Substitutions in an antibody Fv against a Rhizobium DUF4376 protein

The target is a DUF4376 domain-containing protein from Rhizobium: MTQTFARVADGLVIEVVTLPDGVDIAESYHVDLAETFFSCDATVQQGYAYDGKKFTSPVAPEITMADLVAYAAAKRFAVETGGIFVGGFSISTDRASQSLIIGAYNYVQANPDVTVKFKTAAGFVNLTAAQIMTVANAVGAHVQAAFAAESEIIAKISDGTINAPADIDAASWPANS

The starting Fv, with VH and VL each numbered sequentially: VH: EVQLVESGGGLIQPGGSLRLSCAASGFTFSSSFMSWVRQAPGKGLEWVSVIADDGTTKYADSVKGRFTISRDNSKNTLYLQMSSLRAEDTAVYYCARVRWTPDNYWGQGTMVTVSS VL: DIQMTQSPFTLSASVGDRVTITCRASQSIGYLVNWYQQKPGKAPKLLIYAAISLQSGVPSRFSGSESGTDFTLTISSLQPEDFATYYCQQLLNFSLTFGQGTKVEIK

Computed backbone of the complex, before any changes:
Amino acid sequence: MTQTFARVADGLVIEVVTLPDGVDIAESYHVDLAETFFSCDATVQQGYAYDGKKFTSPVAPEITMADLVAYAAAKRFAVETGGIFVGGFSISTDRASQSLIIGAYNYVQANPDVTVKFKTAAGFVNLTAAQIMTVANAVGAHVQAAFAAESEIIAKISDGTINAPADIDAASWPANS
Amino acid sequence: EVQLVESGGGLIQPGGSLRLSCAASGFTFSSSFMSWVRQAPGKGLEWVSVIADDGTTKYADSVKGRFTISRDNSKNTLYLQMSSLRAEDTAVYYCARVRWTPDNYWGQGTMVTVSS
Amino acid sequence: DIQMTQSPFTLSASVGDRVTITCRASQSIGYLVNWYQQKPGKAPKLLIYAAISLQSGVPSRFSGSESGTDFTLTISSLQPEDFATYYCQQLLNFSLTFGQGTKVEIK
């Protein structure tokens, strides 16, 4: 049978050695070094923590504030671009669609009597200038609500109220439906 | 010619279940938002549920958890599965394609009576 | 959810009168309002779509208007066939709610 010892520095296992049963660790190493070895089971590995009583495996890398901020921005982008329902239609809100609705908005402001053929996921519909302006305002309100939610979440990450991706997912995002 | 024809209404006891159907023709059903709207005798119109073309659904609070809207695009048919029915669910149930454009269509309704 | 507060609930008028029915939205909804006429035993009939646009086949005495969150259905000269109940509906979000209705009675 064998004995397992962990060499510990600053609360961290920096090496693991195996000795035959009955061999004293103090006879195998200088006294100054031998004092840094602690008996452990065979599952202990380099990188484990030691608190003077027990060995624990390293925890997975902790999610940082920067990781949470990036997660919030990605969630905001997904919500921002995830589409909305207006007037019985699905309206795309991807960045290209946002740009096209701005162009249509400007066009109908200059041409208030025009009817616009507007492309939806379900095909083309004829919309009046008033309808185009209403759709554009709904898209703008959705985008603003997505950024407002992100801003609130960033503040909560900073104060520690939000500390996990699940908390970000559960926040009050504007609906995509 | 556009048609929306509801069926499956009738007399049911409280706590019972009933499935309404709405057969659609004359428009592209699969790309349409479809809705159920009800009207209790002598009362106003009440929105019940809606289903989008992608299958996303929403329900009025009064029916949430008891009613399920669904669609079968291969049959051009809208469904409402009603369960745990109450006397307050007594109404004419309309199938509708509700839009803010001229192509807004309604069926003639099917009567559901929930009574002992 | 967006509430549509419709008024009046009941209205009595004579043939030839100008009739005005109002809905107020609980928030800004742009032109996302439909108006319906319903006669007893019948399905609702679309009169006005997108707040101001007259549906094909609807008489020109019917009109819709918008001012902020206030929406108005006007009948410029009431006719005997206009005896009905009128509803507004909002279509901004996915919960397509109605006003309570206005019963127009001819006297």

None of these binders has been made or tested, and all structures and binding effects are predictions.

Round 1 tries VL Leu92→Tyr in CDR-L3, where the leucine grazes target Phe85, Val86 and Ala138. Predicted affinity falls, and leucine stays. The tyrosine only brushes Phe85. VL Leu96 gains contact with Phe85, but VH Ala52 and Thr56 lose it, and VH Asp53 loses its hydrogen bond to target Ser90. The polar hydroxyl may suit this nonpolar patch poorly.

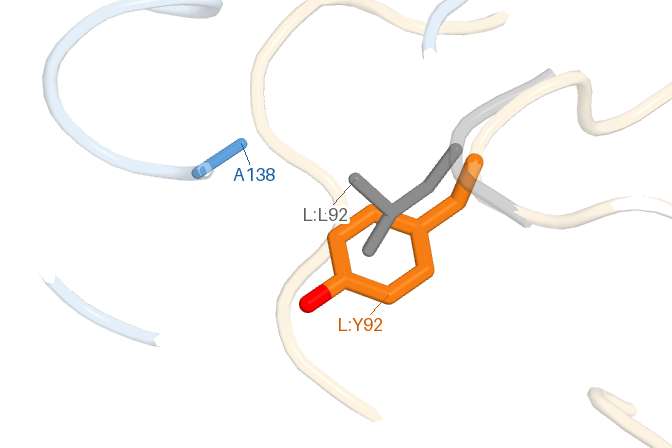
VL Leu92→Tyr near target Ala138, with the old side chain gray, the new one orange and the target blue. Here and below, any dashes link polar atoms that lie close in one sampled model; some don't hold up in repeat predictions, and the text doesn't count them.

Round 2 tries VL Ala50→Val in CDR-L2, where the alanine rests against Gln131 on a target helix. The variant is expected to bind much less tightly and is dropped. It has no reliable placement on the target, so its contacts are unknown. Valine's two extra methyl groups may crowd the helix.

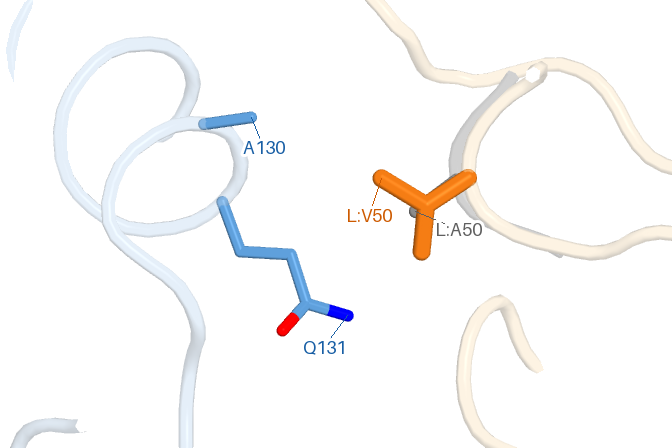
VL Ala50→Val with target Ala130 and Gln131.

Round 3 tries VH Ser31→Ala in CDR-H1, where the serine touches Ala122 in a target loop. Computed binding is about level with the best design so far, and serine is retained. Alanine makes the same contact, which suggests that the hydroxyl contributes little.

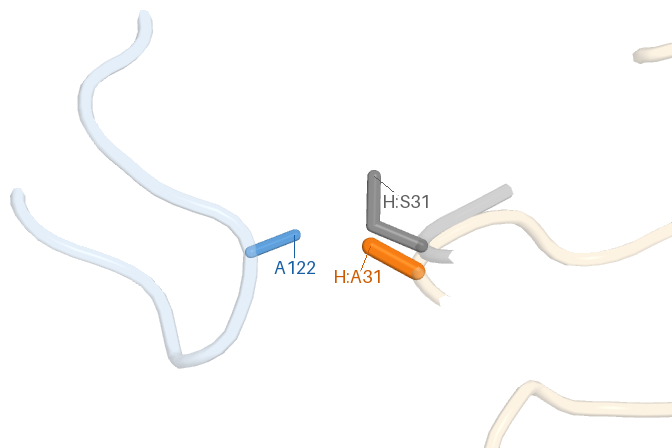
VH Ser31→Ala beside target Ala122.

Round 4 tries VL Ala50→Leu, again replacing the methyl group that meets target Gln131. This pushes predicted binding sharply downward, and alanine stays. Again, no dependable complex emerges. Leucine branches farther from the backbone than valine, so size seems a likelier problem than the position of the branch.

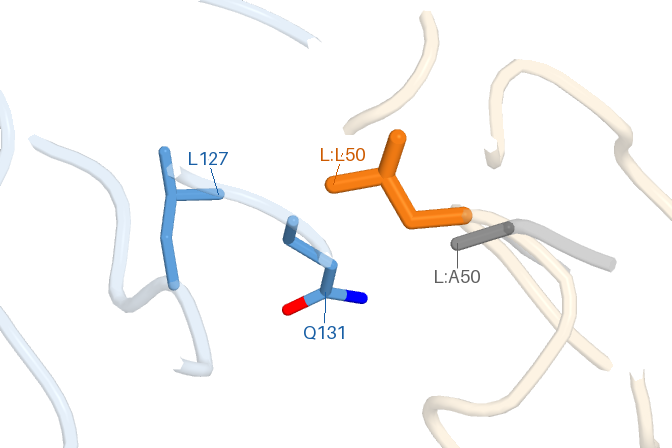
VL Ala50→Leu with target Leu127 and Gln131.

Round 5 tries VH Trp100→Thr in CDR-H3. The tryptophan lies against target Gly87, strand residue Phe89 and helix residues Gln131, Thr134 and Val135, with backbone hydrogen bonds to Gly87 and Gln131. The variant is predicted to bind far less avidly and is discarded. Its position on the target is uncertain. A small, polar threonine probably cannot span strand and helix as the broad indole ring does.

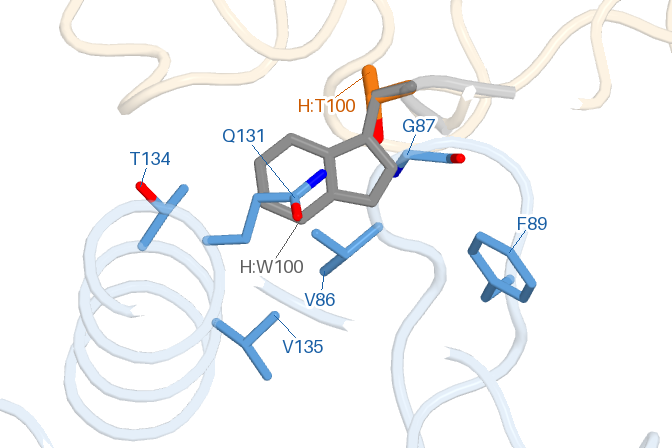
VH Trp100→Thr, laid onto the earlier design's pose, with target Gly87, Phe89, Gln131, Thr134 and Val135.

Round 6 tries VL Leu32→His in CDR-L1, where the leucine sits against target Val86 and Thr134. By prediction, this variant should bind much more weakly, so the starting sequence remains the best design so far. No trustworthy binding geometry is found. A rigid, polar ring may be hard to accommodate in a narrow, largely nonpolar space.

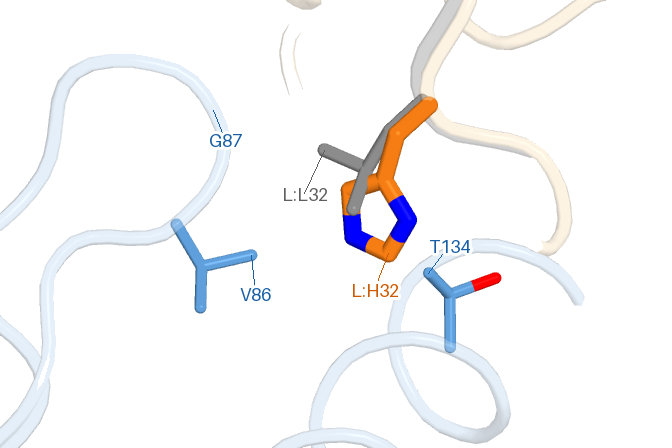
VL Leu32→His, laid onto the earlier design's pose, with target Val86, Gly87 and Thr134.

Round 7 tries VH Val98→Leu in CDR-H3, where the valine only skims the target loop at Gly87 and Gly88. Predicted affinity rises, and the variant becomes the best design so far. Leucine skims the same glycines, so target contacts do not explain the gain. It may instead support the loop carrying VH Trp100.

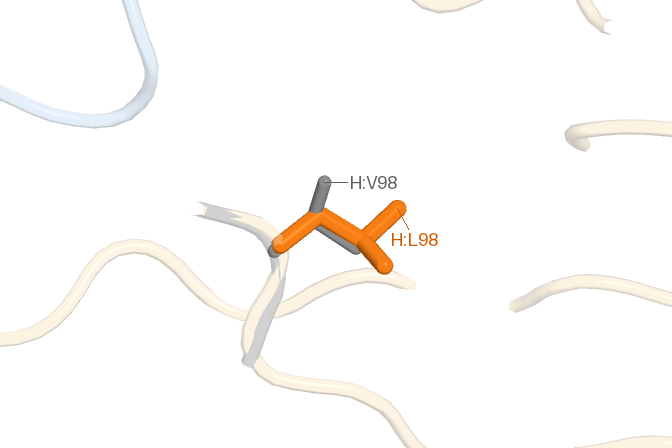
VH Val98→Leu, with no target residue close enough to be drawn.

Round 8 tries VL Phe94→Met in CDR-L3, where the ring contacts target Phe85 and Ser177. The binder is expected to hold the target more tightly, and the substitution is carried forward. Methionine keeps the Phe85 contact but not the one to Ser177. VL Leu96 now meets Phe85, while VH Ala52 and Thr56 leave it. A flexible nonpolar chain may fit around the target's ring better than a second rigid ring does. The same exchange of neighbors accompanied a predicted loss in round 1, so it cannot alone explain the gain.

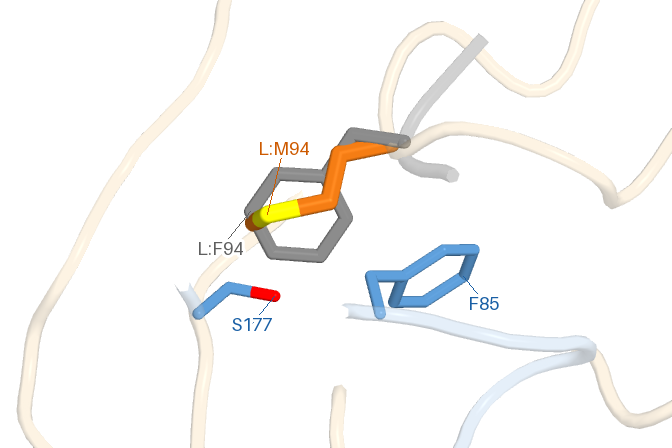
VL Phe94→Met with target Phe85 and Ser177.

Round 9 tries VH Trp100→Phe. In the best design so far, the tryptophan has its earlier contacts and also reaches target Val86. The computed effect on binding is strongly negative, and tryptophan stays. Phenylalanine preserves both backbone hydrogen bonds, still touches Gly87, Phe89 and Gln131, and adds target Leu127, but it loses Val86, Thr134 and Val135. Aromatic character alone seems insufficient without the reach of the larger ring system.

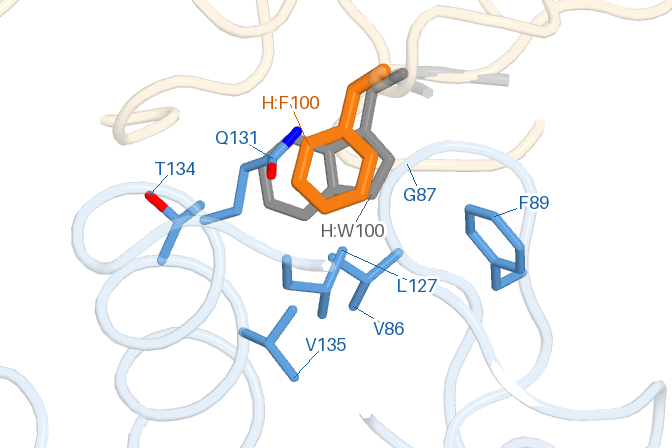
VH Trp100→Phe with target Val86, Phe89, Leu127, Gln131, Thr134 and Val135.

Round 10 tries VL Leu32→Ala, shortening the side chain that lies against target Val86 and Thr134. This moves predicted binding upward and gives a new best design so far. Alanine makes only a glancing contact with Thr134. Together with the histidine result, this suggests a cramped site where relieving crowding is worth more than the contacts given up.

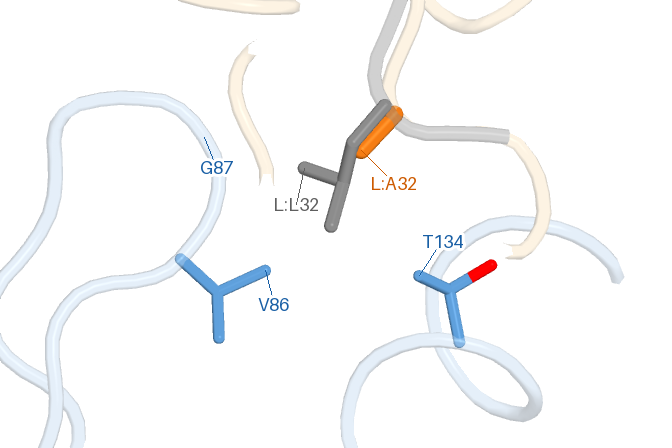
VL Leu32→Ala with target Val86, Gly87 and Thr134.

Round 11 tries VL Tyr31→Trp in CDR-L1. The tyrosine rests on target Ala130 and has a backbone hydrogen bond with Thr134. The variant is predicted to bind far less avidly than the best design so far and is set aside. The Fv shifts on the target, the tryptophan finds no consistent partner, and VH Phe33 loses contact with target Gly88. The wider ring, which lacks tyrosine's hydroxyl, may not fit against the helix in the original orientation.

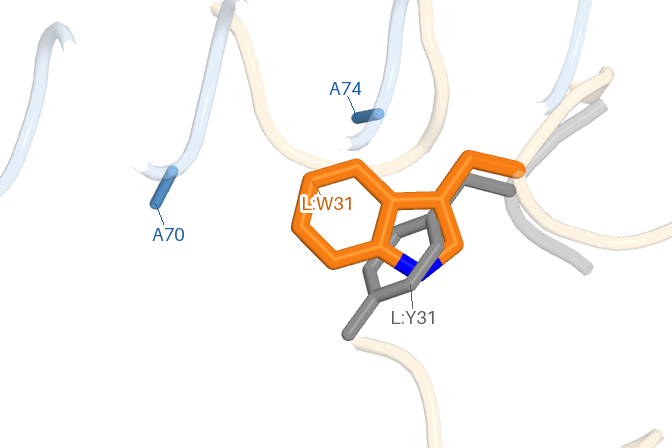
VL Tyr31→Trp, with the old binder laid onto the new pose and target Ala70 and Ala74 drawn.

Round 12 tries VH Trp100→Ile, replacing the ring that bridges target Val86, Gly87 and Phe89 to the helix. The variant should bind much less tightly, according to the prediction, and is not kept. Both backbone hydrogen bonds survive, but isoleucine packs against only Gly87 and Gln131, and VL Leu91 no longer packs against Gly87. Neither hydrophobicity nor those bonds appear to make up for the missing indole surface.

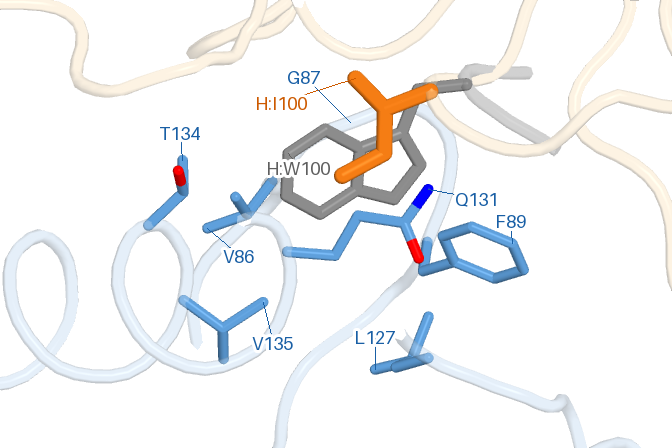
VH Trp100→Ile with target Val86, Gly87, Phe89, Gln131, Thr134 and Val135.

Round 13 tries VL Leu92→Phe, where the leucine now lightly touches target Phe85, Val86, Thr134 and Ala138. Predicted affinity is about unchanged, and leucine is retained. Phenylalanine settles against Thr134 and Ala138, so a ring can fit here, although the firmer contact brings no evident benefit. This points to the hydroxyl as tyrosine's drawback in round 1, but the comparison is imperfect because other positions, including VL 32 and 94, have since changed.

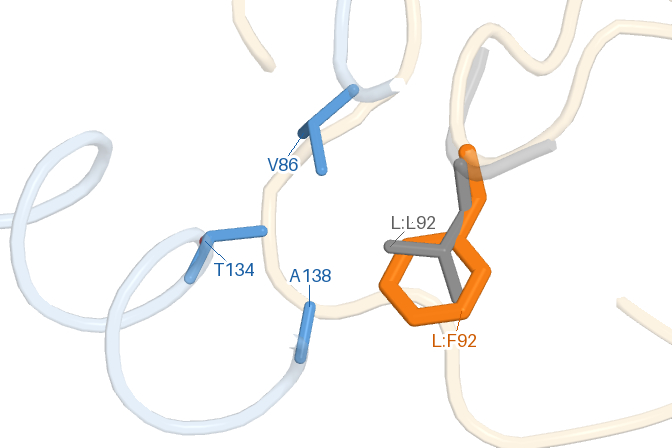
VL Leu92→Phe with target Val86, Thr134 and Ala138.

Round 14 tries VL Ala50→Ile at the alanine facing target Gln131. The variant is expected to bind less tightly, and alanine stays. Isoleucine touches both Gln131 and target Thr128, while VH Ser31 loses contact with target Ala122. Extra bulk here may tilt the Fv away from that loop. The predicted loss is milder than with valine or leucine, which were tried in the starting sequence, so size alone does not set its severity.

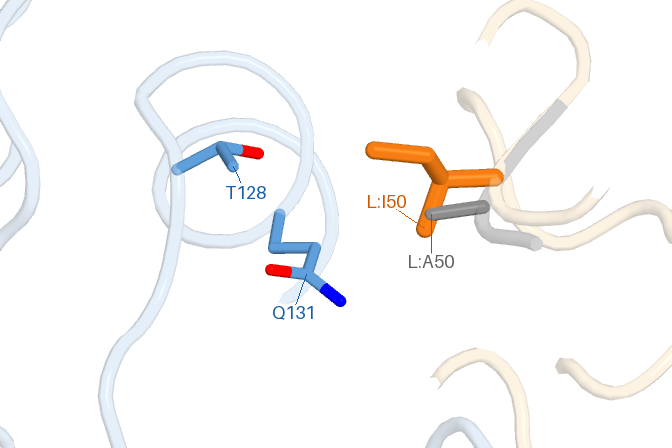
VL Ala50→Ile with target Thr128 and Gln131.

The best design overall combines VH Val98→Leu, VL Phe94→Met and VL Leu32→Ala. It is predicted to bind far better than the starting Fv, and its interface is modelled with confidence.

Its sequence is: VH: EVQLVESGGGLIQPGGSLRLSCAASGFTFSSSFMSWVRQAPGKGLEWVSVIADDGTTKYADSVKGRFTISRDNSKNTLYLQMSSLRAEDTAVYYCARLRWTPDNYWGQGTMVTVSS VL: DIQMTQSPFTLSASVGDRVTITCRASQSIGYAVNWYQQKPGKAPKLLIYAAISLQSGVPSRFSGSESGTDFTLTISSLQPEDFATYYCQQLLNMSLTFGQGTKVEIK

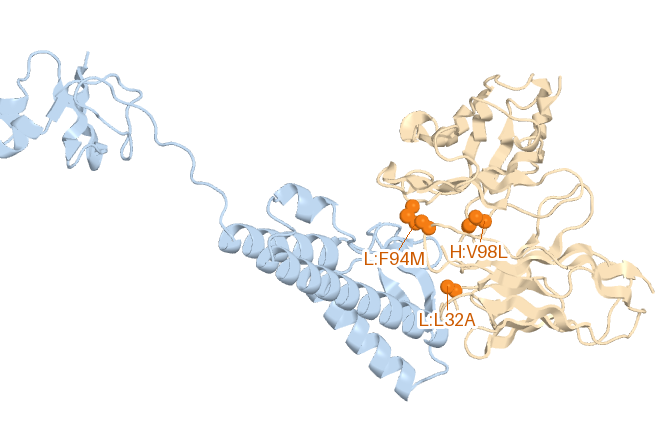
The whole final complex, with the target pale blue, the binder pale orange and the side chains that differ from the start as orange spheres.

Against this target, the predictions favor a binder that covers the stretch from Phe85 to Ser90 together with the helix from Ala130 to Val135. Tryptophan at VH 100 bridges the two, and its backbone and that of VL Leu91 both hydrogen-bond to target Gly87. VH Phe33, Arg99 and Thr101 gather around target Phe89, and VL Met94 and Leu96 meet target Phe85, although of these only VL 94 was varied.

Facing the helix, the predictions favor tyrosine at VL 31 and alanine at VL 32 and VL 50. They also prefer flexible methionine to phenylalanine at VL 94, and leucine to valine at VH 98. VH 31 accepts serine or alanine, and VL 92 accepts leucine or phenylalanine. The changes to avoid are a smaller side chain at VH 100, added bulk at VL 50, tryptophan at VL 31, histidine at VL 32 and tyrosine at VL 92.